Antibody Fv recognition of an Immunity 22 family protein

Target, a bacterial Immunity 22 family protein: MAMEVSHIWIGVFASSAFEDYFMEHYGDDEAPINRFAEEQGEVFYDHDWIEISYLDDSEASDIRSFVAEHSYSENYLDAVCERAVALRVDRINVFVIADKNEFDNPRSVTGTNYRLEYLGEFNCFT

Starting Fv, numbered sequentially along each chain: VH: EVQLVESGGGLMRPGGSLKLSCAASGFTFSNYYMSWVRQTPEKRLEWVAYISWFGSDIYYADTEKGRFTISRDNAKNTLYLQLSSLKIEDTAMYYCVREGFDRKGRKYWGQGTSVTVSS VL: DIKMTQSPSSMYASLGERVTFTCKASQDIKGMLSWFQQRPGKSPKTLIYRASRLADGVPSRFSGSGSGQDYSLTISSLEYEDMGVYFCLQKFKLPKTFGGGTKLELK

All structures and binding outcomes described here were computed, and none was measured.

1. VH Asn31Asp + Phe101His + Arg103Lys. Asn31 had hydrogen-bonded to target Ser53, Phe101 had rested against target Asp48 and Trp49, and Arg103 had formed salt bridges with target Glu4 and Asp99. Together the edits were predicted to disfavor binding strongly. No reliable bound structure emerged, so the loss could not be traced to a particular contact.

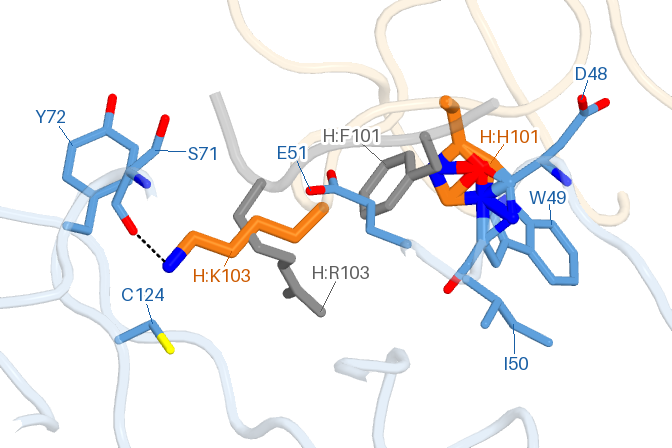
VH Arg103Lys and Phe101His near target Asp48, Trp49 and Tyr72, with old side chains gray, new ones orange and target residues blue. Throughout, dashed lines are the polar contacts of just the one model drawn; some don't hold up in repeat predictions, and the text doesn't count them.

2. VH Tyr33Trp + Phe54Gly + VL Phe92Val. Tyr33 had touched target His47, Phe54 target Glu19 and Tyr54, and Phe92 target Glu30 and Ala31. In the model, this mutant performed far worse than the running best, still the starting Fv. Its placement was uncertain, although removing two aromatic rings plausibly cost contact surface.

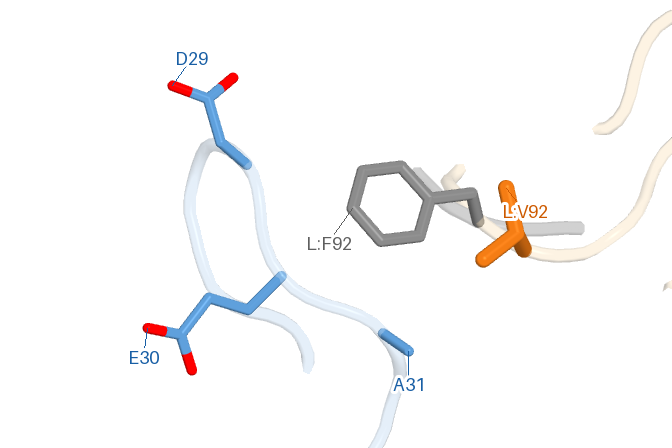
VL Phe92Val beside target Asp29, Glu30 and Ala31.

3. VH Phe101Met + VL Met32Phe + Tyr49Ile. Phe101 had shared a backbone hydrogen bond with target Asp48 and, like Tyr49, touched target Trp49. Met32 had met target Pro32 and Asp46. With these edits in place, the binder was predicted to outperform the running best, and all were carried forward. Phe32 lay against target Ala31, Pro32 and Phe44, and Ile49 against target Asp48 and Trp49. Met101 still touched target Asp48 without the backbone bond, while VL Arg50 gained a salt bridge to target Asp46. The new ring may have suited its nonpolar neighbors, but no edit was tested alone.

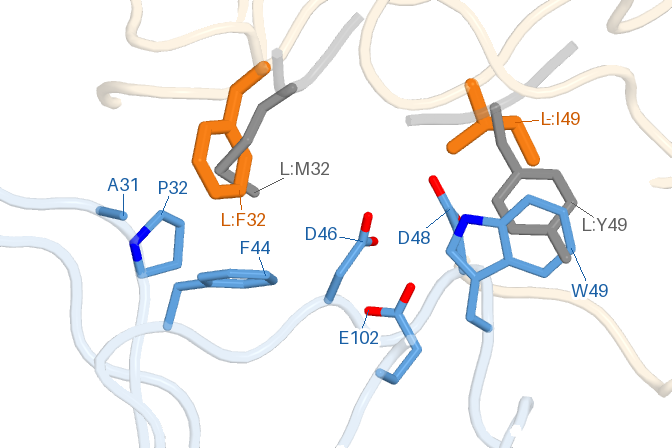
VL Met32Phe and Tyr49Ile among target Pro32, Phe44, Asp48 and Trp49.

4. VH Phe54Met. The ring had leaned on target Glu19 and Tyr54. This CDR-H2 edit was predicted to disfavor binding. Methionine kept both partners and added a backbone hydrogen bond to target Glu19, so the contacts did not explain the decline.

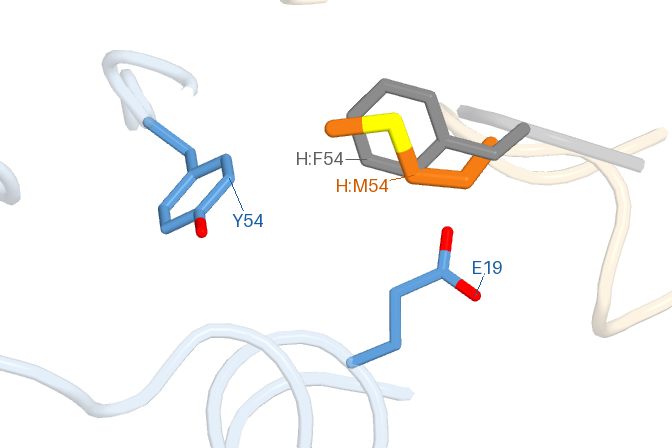
VH Phe54Met beside target Glu19 and Tyr54.

5. VH Trp53Met + Met101Phe + VL Lys93Asn. Trp53 had covered target Phe18, Glu19, Phe22 and Met23, Met101 had touched target Asp48, and Lys93 had engaged target Asp28 and Asp29. The mutant's computed performance was worse than the running best. Met53 retained only target Phe18, Phe101 stayed against target Asp48, and Asn93 lost the salt bridge to target Asp29. Poorer coverage of the helix's hydrophobic patch and the missing charge pair were both plausible causes.

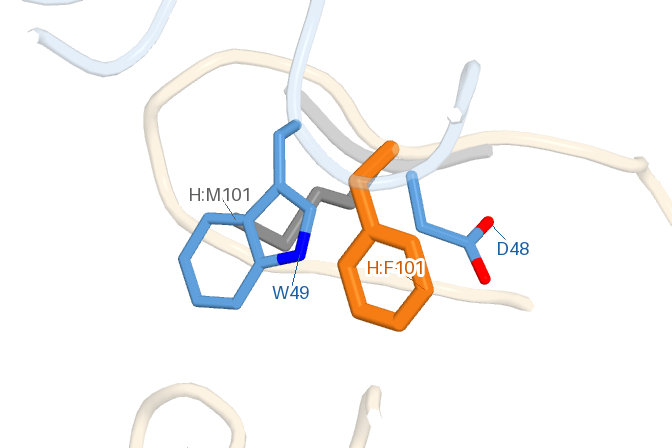
VH Met101Phe near target Asp48 and Trp49.

6. VH Ser56Lys + VL Lys91Met + Lys93Ile. Ser56 had hydrogen-bonded to target Glu19, while Lys91 had paired with target Asp46 and Asp48, and Lys93 with target Asp29. So edited, the binder was predicted to underperform the running best by a wide margin. Lys56 formed a salt bridge with target Asp20, but Met91 only grazed the target and Ile93 simply rested on target Asp28. Removing positive charge opposite the acidic loops probably outweighed the new pair.

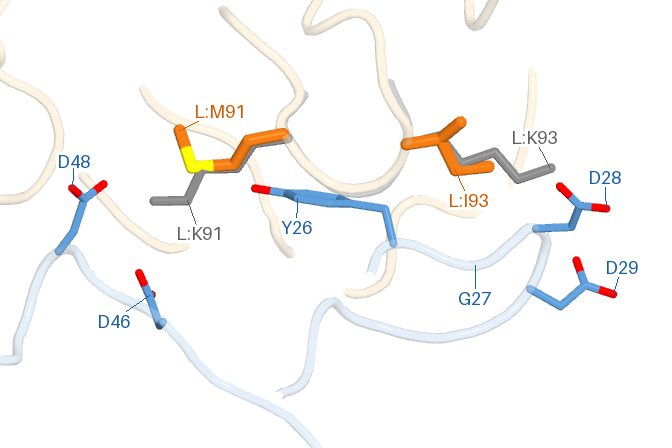
VL Lys93Ile and Lys91Met near target Asp28, Asp29, Asp46 and Asp48.

7. VH Lys107Tyr. The lysine had made no lasting contact with the target. This CDR-H3 edit was predicted to favor binding and was kept. Tyr107 lay against target Asp48 and hydrogen-bonded to it. Elsewhere, CDR-H2 gained hydrogen bonds to target Glu19, and VH Arg103 left target Ser71. Tyrosine probably helped by bringing a rigid surface and a hydrogen-bond donor to a previously idle position.

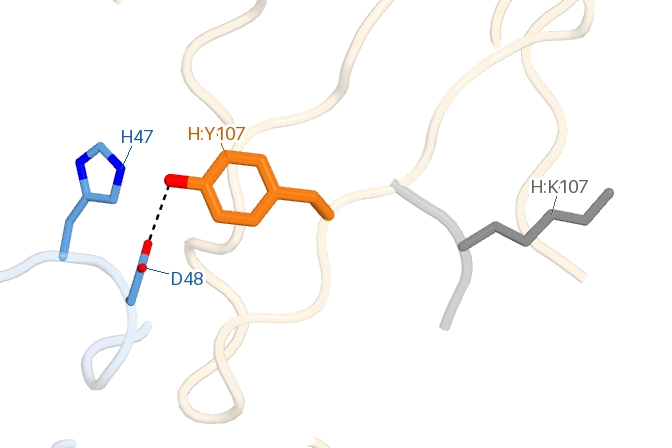
VH Lys107Tyr near target His47 and Asp48, with the old binder overlaid on the new pose.

8. VH Tyr107Leu + VL Phe32Tyr + Lys91Arg. Tyr107 had bonded to target Asp48, Phe32 had touched target Ala31, Pro32, Phe44 and Asp46, and Lys91 had bridged both aspartates. The mutant was modelled as far worse than the running best. Leu107 had no stable partner, Tyr32 lost target Ala31 and Pro32, and Arg91 paired only with target Asp48. Each position gave up contacts, so any might have contributed.

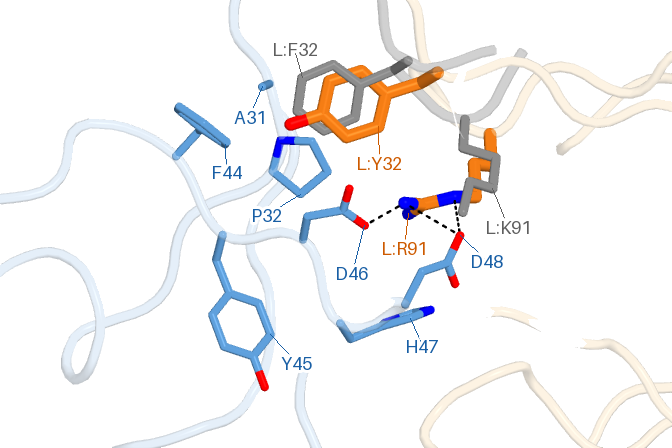
VL Phe32Tyr and Lys91Arg among target Pro32, Phe44, Asp46 and Asp48.

9. VH Gly55Ser + Ser56Lys + VL Ala55Thr. Gly55 had brushed target Glu19, Ser56 had hydrogen-bonded to it, and Ala55 had lacked a regular partner. With these edits, the binder was expected to outperform the running best, and all were retained. Lys56 kept a backbone hydrogen bond to target Glu19 and added a salt bridge to target Asp20. Ser55 and Thr55 gained no contacts, and VL Lys91 lost its bridge to target Asp46. The new charge pair was a plausible, though not isolated, benefit, which suggested that the VL edits had caused the decline in mutant 6.

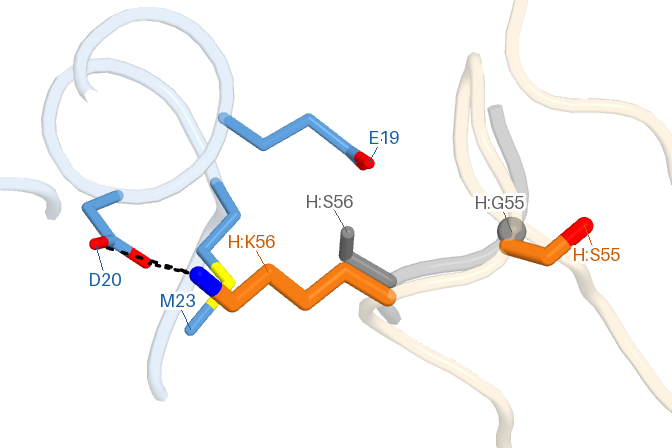
VH Ser56Lys and Gly55Ser beside target Glu19, Asp20 and Met23.

10. VH Asn31Asp + Arg103Gly + VL Ile49Leu. Asn31 had bonded to target Ser53 and Tyr54, and Ile49 had touched target Asp48 and Trp49. Arg103 had paired with target Glu4 and Asp99 and hydrogen-bonded to target Val5, Ser6 and Ile50. The combination was predicted to disfavor binding. Asp31 and Leu49 preserved their predecessors' contacts, whereas Gly103 scarcely reached the target. Loss of the arginine's network across the target's strands was the likeliest explanation.

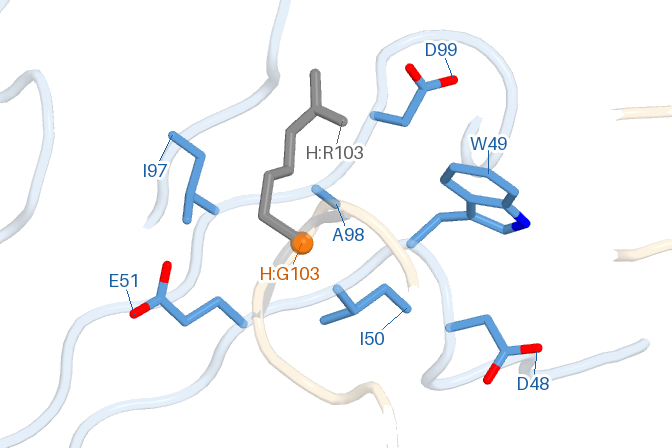
VH Arg103Gly near target Ile50, Ile97, Ala98 and Asp99.

11. VH Phe54Ile + Gly100Arg + VL Ile49Phe. Phe54 had met target Phe18, Glu19 and Tyr54, Gly100 had skimmed target His47 and Asp48, and Ile49 had touched target Asp48 and Trp49. In the prediction, this mutant fared far worse than the running best. Ile54 lost target Phe18, Phe49 kept the same partners, and Arg100 reached target Glu24, Tyr26 and His47. However, VH Tyr33 and Glu99 lost their respective hydrogen bonds to target Glu24 and His47, suggesting that the bulky arginine disturbed its neighbors.

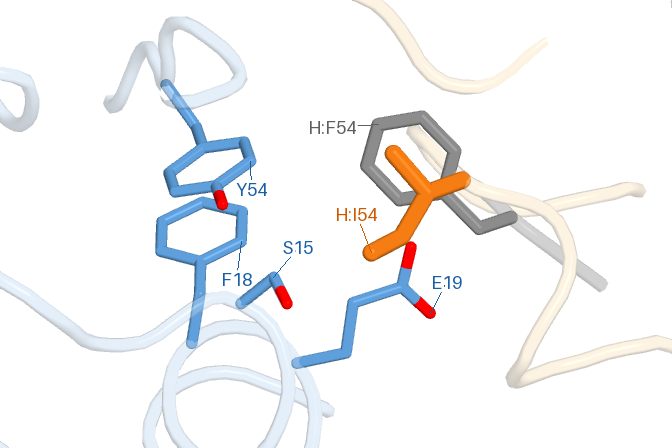
VH Phe54Ile beside target Phe18, Glu19 and Tyr54.

12. VH Asp57His + VL Lys91His + Lys93Asn. Asp57 had touched target Met23, and the lysines had paired with target Asp48 and Asp29, respectively. With these edits in place, the binder was predicted to fall far short of the running best. His57 added contact with target Glu19, but His91 and Asn93 made only glancing contacts. As in mutant 6, largely neutral side chains seemed poor substitutes opposite the acidic loops.

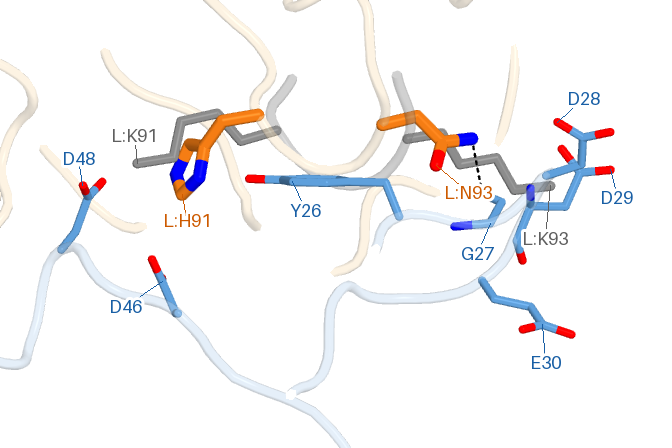
VL Lys93Asn and Lys91His near target Asp28, Asp29, Asp46 and Asp48.

13. VH Tyr33Asn. The tyrosine had hydrogen-bonded to the backbone of target Glu24. This CDR-H1 edit was predicted to disfavor binding strongly. Asn33 still bonded to target Glu24, but the backbone link was gone. VH Asn31 and Ser52 also lost hydrogen bonds, though contacts appeared elsewhere. Tyrosine's particular reach and shape may have kept these loops aligned with the target.

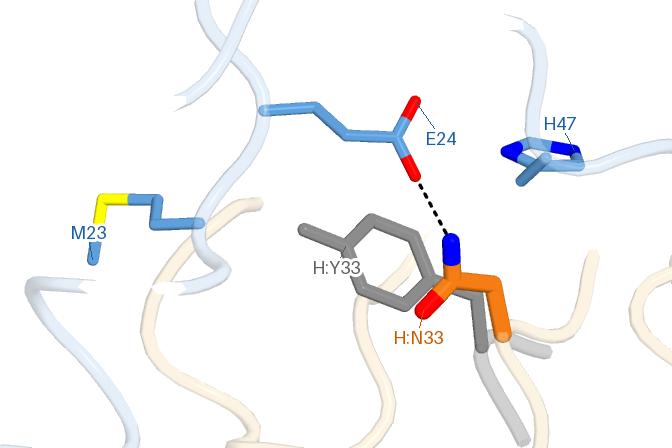
VH Tyr33Asn near target Met23, Glu24 and His47.

14. VL Arg53Met. The arginine had lain against target Trp49 and paired with target Asp99. The mutant was computed to perform on par with the running best and was not adopted. Methionine kept the tryptophan contact without the salt bridge, which was perhaps dispensable because VH Arg103 also paired with target Asp99.

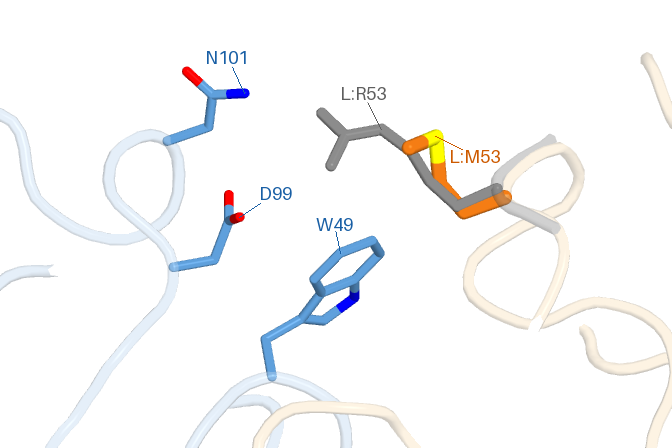
VL Arg53Met near target Trp49, Asp99 and Asn101.

15. VH Phe54Tyr + Asp102Asn + Tyr107Leu. Phe54 had touched target Phe18, Glu19 and Tyr54, Asp102 had grazed target Ile50, Glu51 and Ser71, and Tyr107 had hydrogen-bonded to target His47 and Asp48. Carrying these edits, the binder was predicted to underperform the running best severely. The complex was too uncertain to reveal a cause, although a leucine side chain could not supply tyrosine's hydrogen bonds.

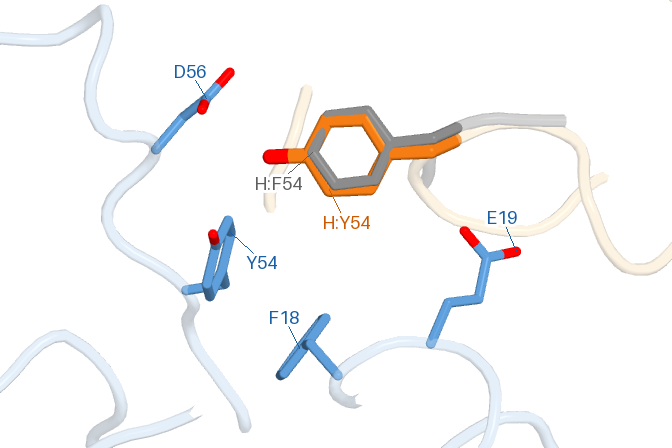
VH Phe54Tyr beside target Phe18, Glu19 and Tyr54.

The best design overall was mutant 9, predicted to be far better than the start and with a confidently modelled interface. It carried VH Gly55Ser + Ser56Lys + Phe101Met + Lys107Tyr and VL Met32Phe + Tyr49Ile + Ala55Thr.

Final Fv: VH: EVQLVESGGGLMRPGGSLKLSCAASGFTFSNYYMSWVRQTPEKRLEWVAYISWFSKDIYYADTEKGRFTISRDNAKNTLYLQLSSLKIEDTAMYYCVREGMDRKGRYYWGQGTSVTVSS VL: DIKMTQSPSSMYASLGERVTFTCKASQDIKGFLSWFQQRPGKSPKTLIIRASRLTDGVPSRFSGSGSGQDYSLTISSLEYEDMGVYFCLQKFKLPKTFGGGTKLELK

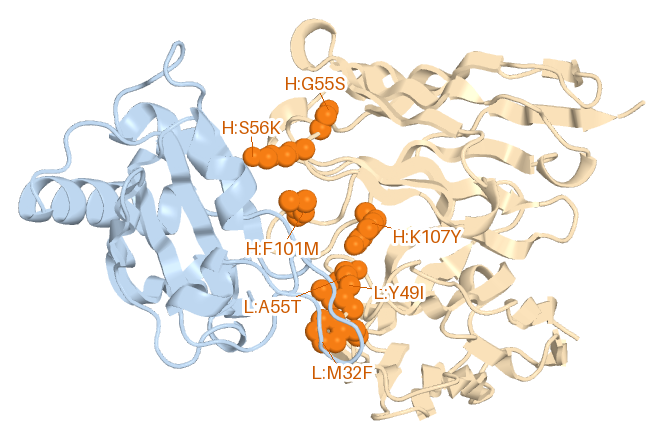
The final complex, with the target pale blue, the binder pale orange and side chains that differ from the start as orange spheres.

Against this acidic surface, the predictions favored well-placed positive charge: VH Arg103 at target Glu4 and Asp99, VH Lys56 at target Asp20, and VL Lys91 and Lys93 at target Asp48 and Asp29. They also favored broad nonpolar rings, with VH Trp53 over target Phe18 and Phe22, and VL Phe32 over target Pro32 and Phe44. These preferences were inferred from combined edits.

Single edits gave firmer support to VH Phe54 against target Glu19 and Tyr54, and to hydrogen-bonding aromatics, VH Tyr33 at target Glu24 and VH Tyr107 at target Asp48. Charge did not help everywhere, since tyrosine surpassed lysine at VH 107 and methionine matched arginine at VL 53. The predictions argued against neutralizing the CDR-L3 lysines, replacing VH Arg103, trading the CDR-H1 and CDR-H2 aromatics for smaller side chains and, more tentatively, adding bulk at VH Gly100.